# Shaping an antibody interface against Spiroplasma Prp

The starting design is an antibody Fv, a paired heavy and light variable domain, set against the ribosomal processing cysteine protease Prp from Spiroplasma. Every structure and binding outcome described here comes from prediction rather than experiment.

Target sequence, possibly a single domain of the protein: MVQAKVTFREQTIQLIEITGHAEAGEFGNDLVCAGITAIVSGALNGLDLLHHSKVKLTVLENQIIIKVIKQDSDLQKLLQFLLIQLQTINVQYPKNFAIEEVL

Starting design: VH: EVQLLESGGGLVQPGGSLRLSCAASGLISNNYMLTWVRQAPGKGLEWVSGIVAVNGKIYYADSVKGRFTISRDNSKNTLYLQMNSLRAEDTAVYYCAKFNLSRNYFDYWGQGTLVTVSS VL: DIQMTQSPSSLSASVGDRVTITCRSSQGIDRFLAWYQQKPEKAPQSLIYAATKLQSGVPSRFSGSGSGTDFTLTISNLQPEDFATYYCQQYDEGLITFGGGTKVEIK

A model of the two together, with the target as the first chain:
């Protein structure tokens, strides 16, 4: 099962953690995992190219971490866009992908 | 903090119409459903309808399908319930409630507005 | 359609008692069950989510258990402020169902 944890501070995104995206699993889970991987891989590249000094990106075998180092209004728009894409998958496939939002 | 304030309740005759409003504030993310939950006098809770924030998908309880229409004006953070062809059994306190899709429970409720359907 | 059967519909108990309220779903719902307390003339308040997880500020005398189809709310050391009606609630892909409610009366 793929899991995302999104931590907010003062109503802005501070941390996004994604785990379980590399796990082999049942047929439906593999398709959801591939979709999340595609979305997140594009987001990681975009964040690195556009906001390199304002985010710390950590990519491990079964864990992805996006940490805000310096807040920026354009960065927050990109992070909100990523979150909305993830939420769109979550509401369609709630058994295969979970999002925990920590306020 | 999230706050929900209902308005628009009142007395209406059977077959009539009424529109409820819920002013919402303090909404931070899109991982929720805004809903209407009703409670007839002396009775239990009944979920009526909801709209998913992230994709706008709408759901109705079978008891109100075809008669009630839920909608949302995102620019004003206002949830509506248009109630048509009202029946005596629609008499209830109507709550606006926020359903947390991360944890699958109602985290915020309004105070409710009374709808009375009586001839 | 998922039906929620809540029992008992009412009970009477003394301060200090341990009371148990049950909900049964017509189909498996994993841990997607919540419990609410409602006092007269008030909106419901959340007690428990995910079958067992206590909401912030809820006294530890409240506990939830169960998974799949059978779920239990337990109130240990019942207090006068616990007089209320209790509801379970399930969620399944956009649709929400409440149990019929349990009225707890203090003797």
């Amino acid at each position: 099962m793929v899991q995302a944890k999104v931590t907010f501070r003062e109503q802005t995104i501070q941390l996004i953690e994604i785990t379980g995206h590399a796990e082999a699993g049942e047929f439906g889970n593999d398709l959801v995992c591939a979709g999340i991987t595609a979305i997140v891989s594009g987001a990681l590249n975009g964040l690195d190219l556009l906001h390199h000094s304002k985010v710390k990106l950590t990519v491990l075998e079964n864990q992805i971490i996006i940490k805000v180092i310096k807040q920026d209004s354009d960065l927050q728009k990109l992070l909100q866009f990523l979150l909305i894409q993830l939420q769109t998958i979550n509401v369609q496939y709630p058994k295969n992908f979970a999002i925990e939002e920590v306020l | 903090e999230v706050q929900l304030l209902e308005s628009g309740g009142g007395l209406v005759q059977p077959g009539g119409s009424l529109r409820l409003s819920c002013a919402a504030s303090g909404l931070i993310s899109n991982n929720y459903m805004l809903t209407w939950v009703r409670q007839a006098p002396g009775k239990g809770l009944e979920w009526v309808s909801g709209i998913v924030a992230v994709n706008g998908k709408i759901y109705y309880a079978d008891s109100v399908k075809g008669r009630f229409t839920i909608s949302r004006d995102n620019s004003k953070n206002t949830l509506y319930l248009q109630m048509n062809s009202l029946r005596a059994e629609d008499t209830a306190v109507y709550y606006c409630a926020k359903f947390n899709l991360s944890r699958n429970y109602f985290d915020y409720w309004g105070q409710g507005t009374l709808v009375t359907v009586s001839s | 359609d998922i039906q929620m059967t809540q029992s008992p519909s009412s009970l009477s108990a003394s301060v200090g008692d341990r009371v148990t309220i049950t909900c049964r779903s017509s189909q498996g719902i994993d841990r997607f069950l919540a419990w609410y307390q409602q006092k007269p003339e008030k909106a419901p308040q959340s007690l428990i989510y995910a079958a067992t997880k206590l909401q912030s500020g809820v006294p530890s005398r409240f506990s939830g258990s169960g998974s799949g189809t059978d779920f239990t709310l337990t109130i240990s050391n019942l207090q006068p402020e616990d007089f209320a009606t209790y509801y379970c609630q399930q969620y399944d892909e956009g649709l929400i169902t409440f149990g019929g409610g349990t009225k707890v009366e203090i003797k």

Binder residues carry the prefix H: or L: for the heavy or light chain, and target residues carry none. Numbering runs sequentially along each chain and follows no antibody scheme.

The Fv initially meets the target through its heavy-chain loops. In CDR-H1, H:I28 rests against F8, Q11 and L103, H:S29 hydrogen-bonds to E101, and H:N31 lies against Q87. CDR-H2 faces a target helix, with H:V52 on V91 and H:V54 on Q87 and V91. CDR-H3 meets a strand, where H:S102 hydrogen-bonds to the backbone of I99 and H:R103 forms a salt bridge with E100. Each candidate is made from the running best, which at first is this design.

## CDR-H1 and CDR-H3 along the helix and strand

Once the H:N30H/L:L33F variant is considered, binding is expected to increase relative to the starting design. H:N30 only grazes I84 and Q87, whereas histidine settles against I84, plausibly because its ring offers a broader surface to that nonpolar helix residue. Position L:33 has no lasting target contact before or after, so any effect there is probably indirect. The two mutations cannot be credited separately, and both pass into the running best.

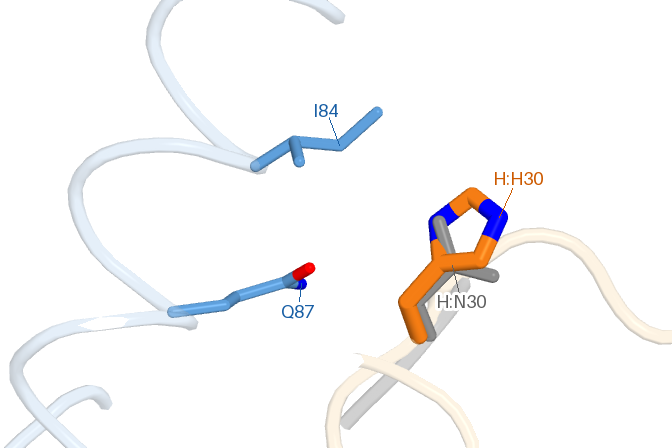
H:N30H is shown near target I84 and Q87, with the old side chain gray, the new one orange and target residues blue. Only one of the repeated predictions is pictured each time, with dashes for its possible hydrogen bonds; the text goes by what most predictions agree on, which may be fewer bonds.

The predicted binding call for H:N31Y/H:S102D is a large loss. In the running best, H:N31 lies against Q87 and hydrogen-bonds to N90, while H:S102 bonds to the backbone of I99 and E101. The candidate cannot be placed reliably, so its contacts are unknown. Aspartate would bring negative charge close to E100 and E101, and tyrosine adds considerable bulk. Either could be responsible, and neither is kept.

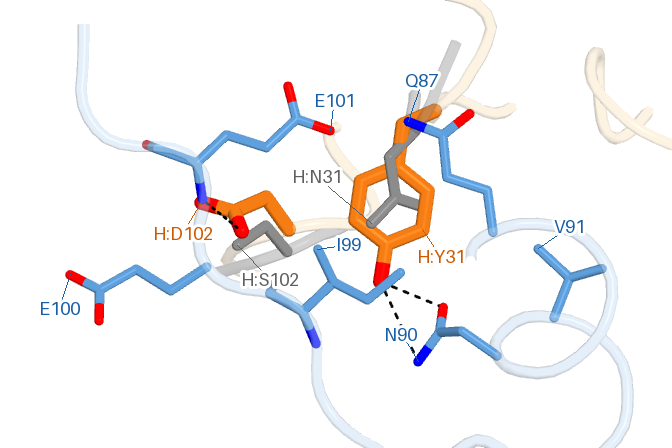
H:N31Y/H:S102D is shown with target Q87, N90, V91, I99, E100 and E101.

Next is the binder carrying H:I28T/H:S102H, which is predicted to underperform the running best by a wide margin. Again no trustworthy arrangement of the complex emerges. Threonine offers less nonpolar surface than isoleucine to F8, Q11 and L103, and histidine puts a ring where a small hydroxyl reaches the strand backbone. Both are plausible costs, and the pair is discarded.

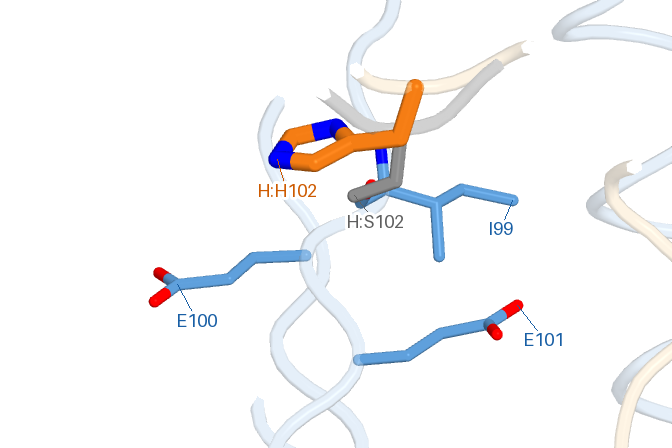
H:S102H is shown beside target I99, E100 and E101.

With H:S29R/H:R103S, binding is expected to fall far below that of the running best. H:S29 hydrogen-bonds to Q87 and E101, and H:R103 pairs with E100, but the candidate has no dependable binding position. Although arginine might seem a good partner for E101, it may be too long for a site that serine fills, and serine at H:103 cannot form a salt bridge. Both original residues stay.

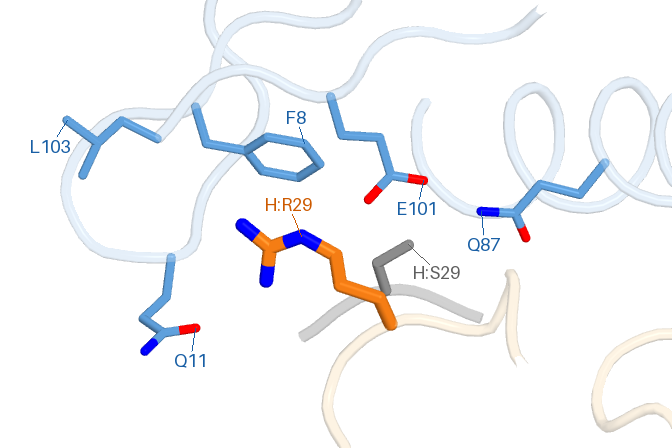
H:S29R is shown among target F8, Q11, Q87, E101 and L103.

## The margins of the interface, near F8 and P94

The predicted call for H:I28Y/H:N104Y is a gain. Tyrosine at H:28 meets the same F8, Q11 and L103 as isoleucine, and an aromatic ring may cover this largely nonpolar patch more fully. H:N104 has no steady partner, while its replacement brushes N90 and P94. Elsewhere, H:V52 recovers its contact with V91, and L:F32 in CDR-L1 comes to rest against P94 and K95. The benefit may therefore lie partly in how the whole Fv sits. Both tyrosines join the running best.

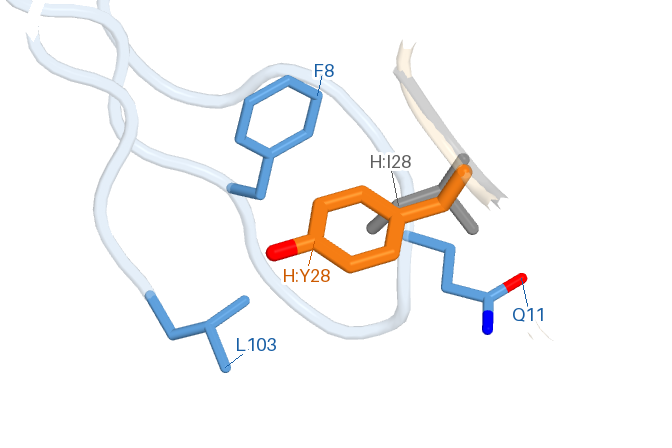
H:I28Y is shown with target F8, Q11 and L103.

The binder carrying H:Y28I/L:F32M is predicted to bind less well than the running best. The restored isoleucine keeps the same target partners as tyrosine. Methionine at L:32, however, only skims P94 and gives up K95. A flat ring probably suits the proline ring and the lysine's hydrocarbon stem better than a flexible chain does, though the reversion at H:28 may also contribute. Both aromatic residues are retained.

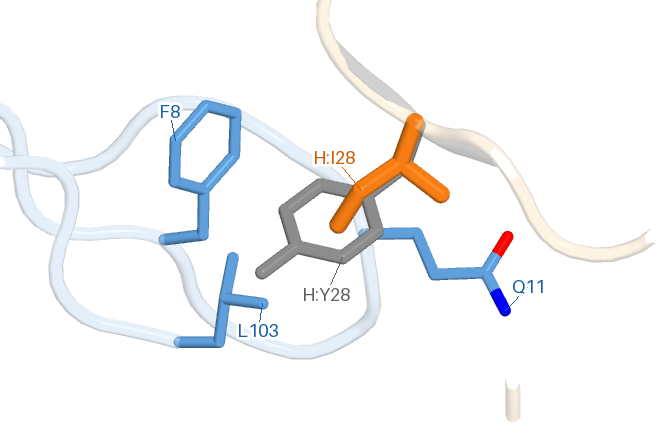
H:Y28I is shown with target F8, Q11 and L103.

## The helix face and the neighboring strand

Once H:V52A/H:R103Q is introduced, binding is expected to decrease sharply, and the complex can no longer be modelled with confidence. Alanine shortens the side chain that covers V91. Glutamine remains polar but lacks the charge that pairs arginine with E100. Because a nonpolar contact and an ionic one are altered together, their shares of the loss are unknown. The running best is unchanged.

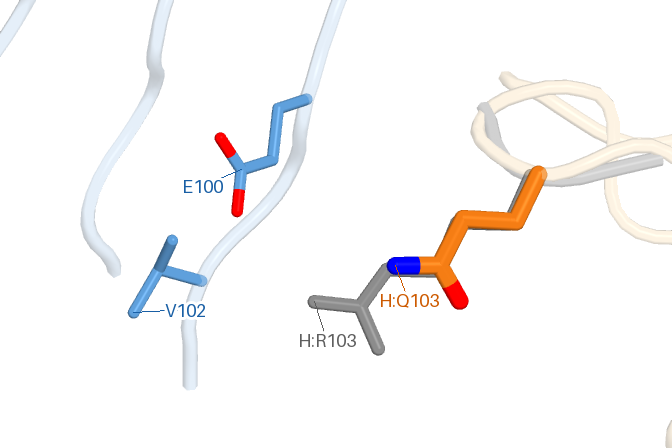
H:R103Q is shown near target E100 and V102.

For H:V54I/H:N55Q, the computed call is a large loss. Isoleucine keeps valine's contacts with Q87 and V91 and extends to I84 and T88. Glutamine gains a hydrogen bond to Q92, where H:N55 merely brushes V91. These contacts look favorable and do not explain the result. The longer side chains might hold CDR-H2 in a poorer position against the helix, and neither is adopted.

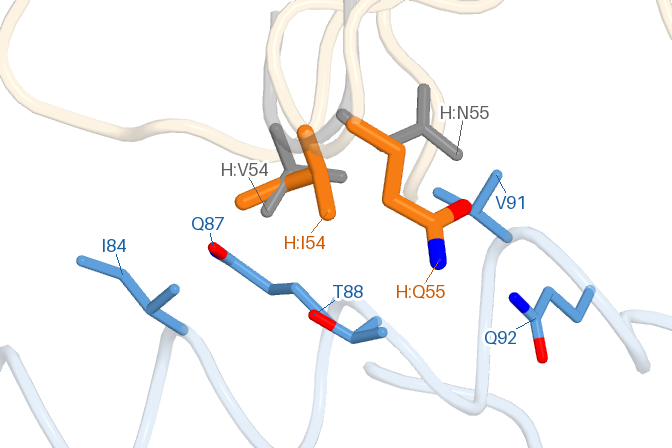
H:V54I/H:N55Q is shown with target I84, Q87, T88, V91 and Q92.

The binder carrying H:N31L alone is predicted to outperform the running best. Asparagine lies against Q87 and hydrogen-bonds to N90. Leucine gives up that bond, keeps Q87 and reaches I99 and E101, so it spans the helix and the strand. Nearby, H:S102 regains a bond to the E101 backbone, which has lapsed in the running best, while H:S29 loses its bond to Q87.

As a single mutation, leucine earns the credit and is carried forward. The likely lesson is that a site ringed by polar residues can still favor a nonpolar side chain, since the stems of glutamine and glutamate offer hydrocarbon surface alongside I99.

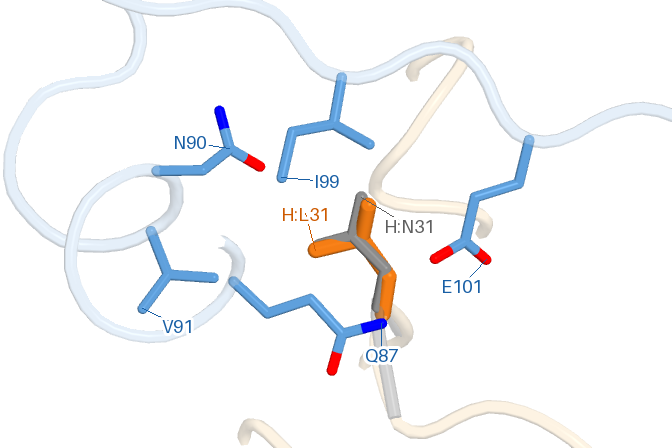
H:N31L is shown among target Q87, N90, V91, I99 and E101.

## The flank of CDR-H3 and the edge of CDR-H1

With H:Y105L, binding is expected to stay about level with the running best. Neither residue makes steady contact with the target, which fits the neutral result. The modelled salt bridge from H:R103 to E100 disappears without an evident penalty, a reason for caution about blaming that bridge alone for the earlier losses. Tyrosine stays in place.

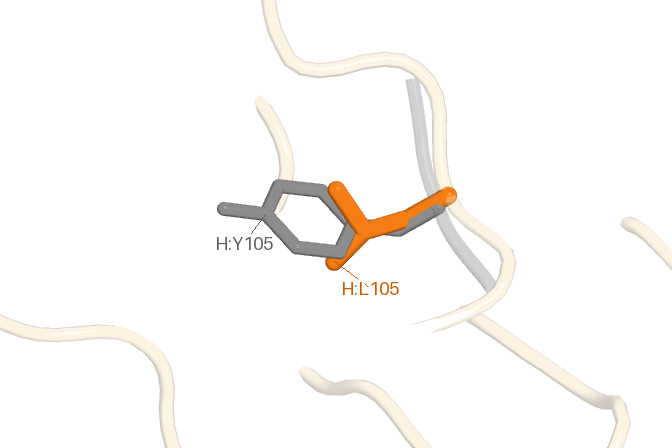
H:Y105L is shown with no target residue close enough to be drawn.

The predicted call for H:G26N/H:Y104W is a loss. Position H:26 only grazes Q11 with either residue. Tryptophan at H:104 gives up tyrosine's light touch on N90 and P94, and a hydrogen bond from L:R31 to the P94 backbone, present in the running best, also goes. The larger ring may disturb the fit around this target loop, or replacing glycine may restrict CDR-H1. Neither mutation is kept.

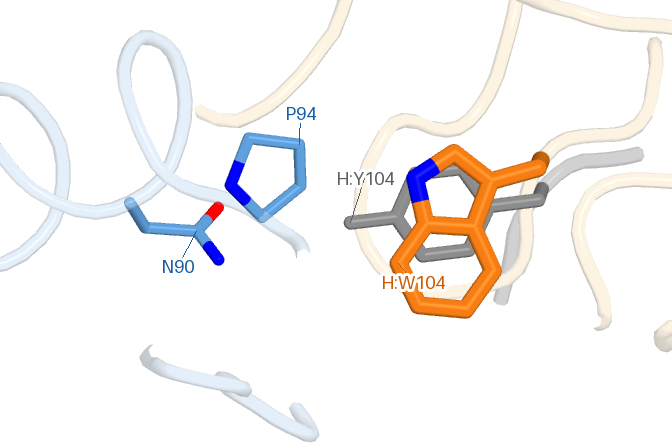
H:Y104W is shown near target N90 and P94.

## Between the helix and the strand

The binder carrying H:L31S is predicted to fall well short of the running best. Serine hydrogen-bonds to Q87 and E101, but leucine's packing against those residues and I99 is gone, and H:V52 loses V91. This single mutation suggests that filling the space matters more here than adding polar bonds, which must compete with water. Leucine remains.

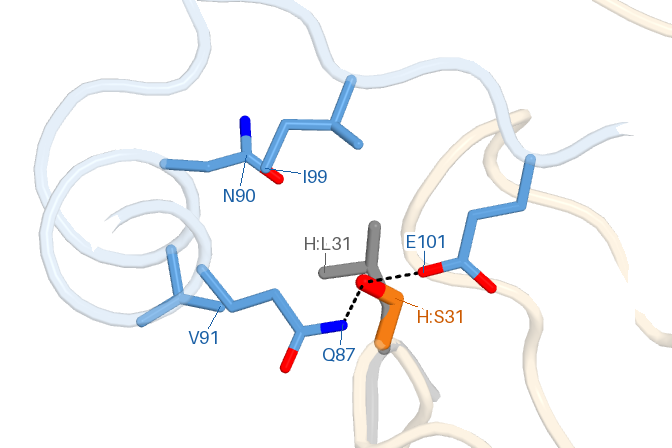
H:L31S is shown among target Q87, N90, V91, I99 and E101.

Once the H:L31M/H:V54I variant is considered, binding is expected to drop steeply. Methionine touches Q87 and V91 but leaves I99 and E101, while isoleucine at H:54 has the same partners as valine. L:D92 and L:E93 gain salt bridges with K95, yet H:Y28 loses F8 and Q11, and H:S29 loses E101. The pattern suggests a shift toward the light chain at the expense of CDR-H1. Both candidates containing H:V54I fare badly, though it is never tested alone, and this pair is also set aside.

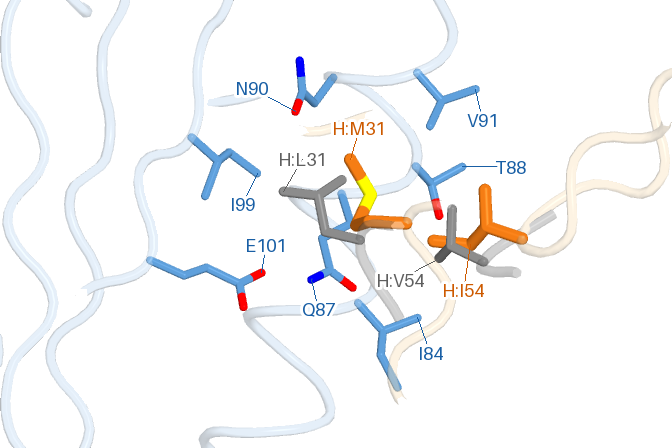
H:L31M/H:V54I is shown with target I84, Q87, T88, N90, V91, I99 and E101.

The computed call for H:L31Y/L:D92Q is a large loss. Tyrosine retains leucine's partners, adds contact with N90, and hydrogen-bonds to N90 and the I99 backbone. L:Q92 just reaches K95, where aspartate has no stable contact. Meanwhile, H:H30 comes away from I84. The ring may be too bulky to leave its neighbor seated, or removing negative charge near K95 may hurt. The contacts do not settle the matter, and the running best stands.

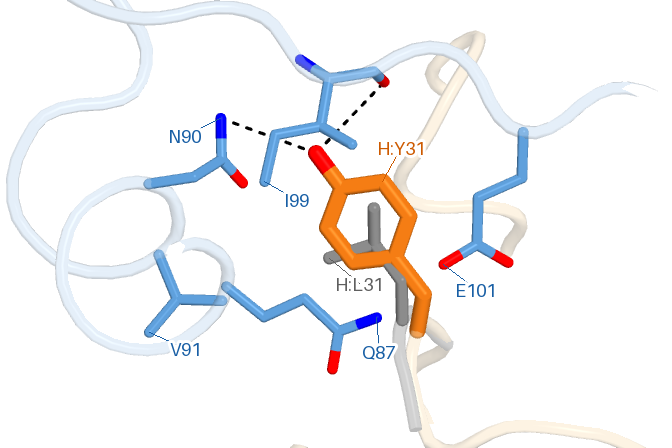
H:L31Y is shown among target Q87, N90, V91, I99 and E101.

The binder carrying H:S102P is predicted to underperform the running best severely, with no reliable placement on the target. Serine bonds to the backbone of I99 and E101. Proline has neither a hydroxyl nor a backbone NH to donate, and it constrains the loop. This isolated change, consistent with the paired aspartate and histidine substitutions, suggests a need for a small, neutral hydrogen-bonding residue. Serine is retained.

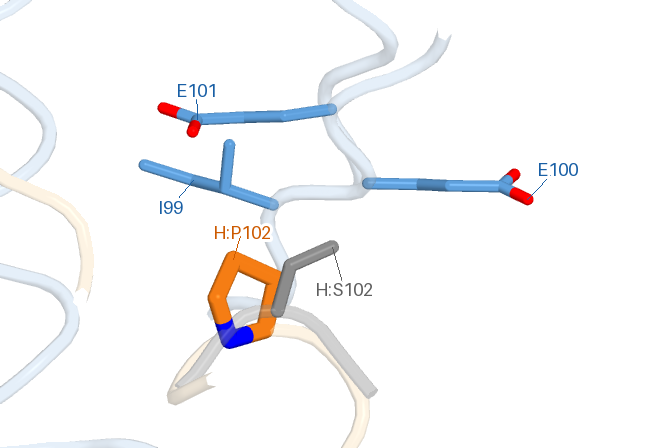
H:S102P, laid onto the earlier design's pose, is shown with target I99, E100 and E101.

## What the target favors

The overall best design carries H:I28Y, H:N30H, H:N31L, H:N104Y and L:L33F. It is predicted to bind far better than the starting design, and its interface is modelled with confidence.

Final design: VH: EVQLLESGGGLVQPGGSLRLSCAASGLYSHLYMLTWVRQAPGKGLEWVSGIVAVNGKIYYADSVKGRFTISRDNSKNTLYLQMNSLRAEDTAVYYCAKFNLSRYYFDYWGQGTLVTVSS VL: DIQMTQSPSSLSASVGDRVTITCRSSQGIDRFFAWYQQKPEKAPQSLIYAATKLQSGVPSRFSGSGSGTDFTLTISNLQPEDFATYYCQQYDEGLITFGGGTKVEIK

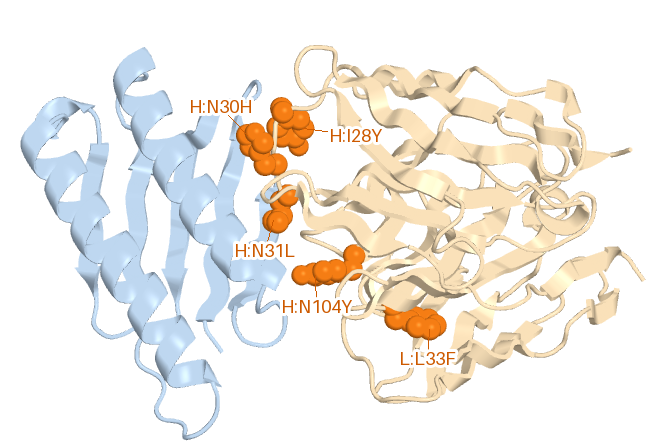
The whole final complex is shown with the target pale blue, the binder pale orange and side chains that differ from the start as orange spheres.

The predictions favor a binder that spans the helix bearing I84, Q87 and V91 and the strand from I99 to E101. The clearest preferences, each supported by single mutations, are a branched, nonpolar leucine at H:31 between helix and strand, and a small serine at H:102 to bond with the strand backbone.

Support for the other positions comes from paired mutations and is less certain. The favored arrangement has an aromatic H:Y28 over F8, Q11 and L103, a small polar H:S29 at E101, and the ring of H:H30 against I84. Compact valines at H:52 and H:54 cover V91, and a positive H:R103 faces E100, although its salt bridge may be dispensable. At the target loop, L:R31 bonds to the P94 backbone and the ring of L:F32 lies against K95, with H:Y104 close by.

The predictions argue against a small polar residue at H:31 and proline at H:102. More tentatively, they disfavor methionine or tyrosine at H:31, bulk or charge at H:29 and H:102, longer side chains at H:54 and H:55, and tryptophan at H:104. Extra hydrogen bonds and salt bridges do not rescue the predicted binding of candidates that lose existing packing, so a new contact is best judged alongside what happens to its neighbors.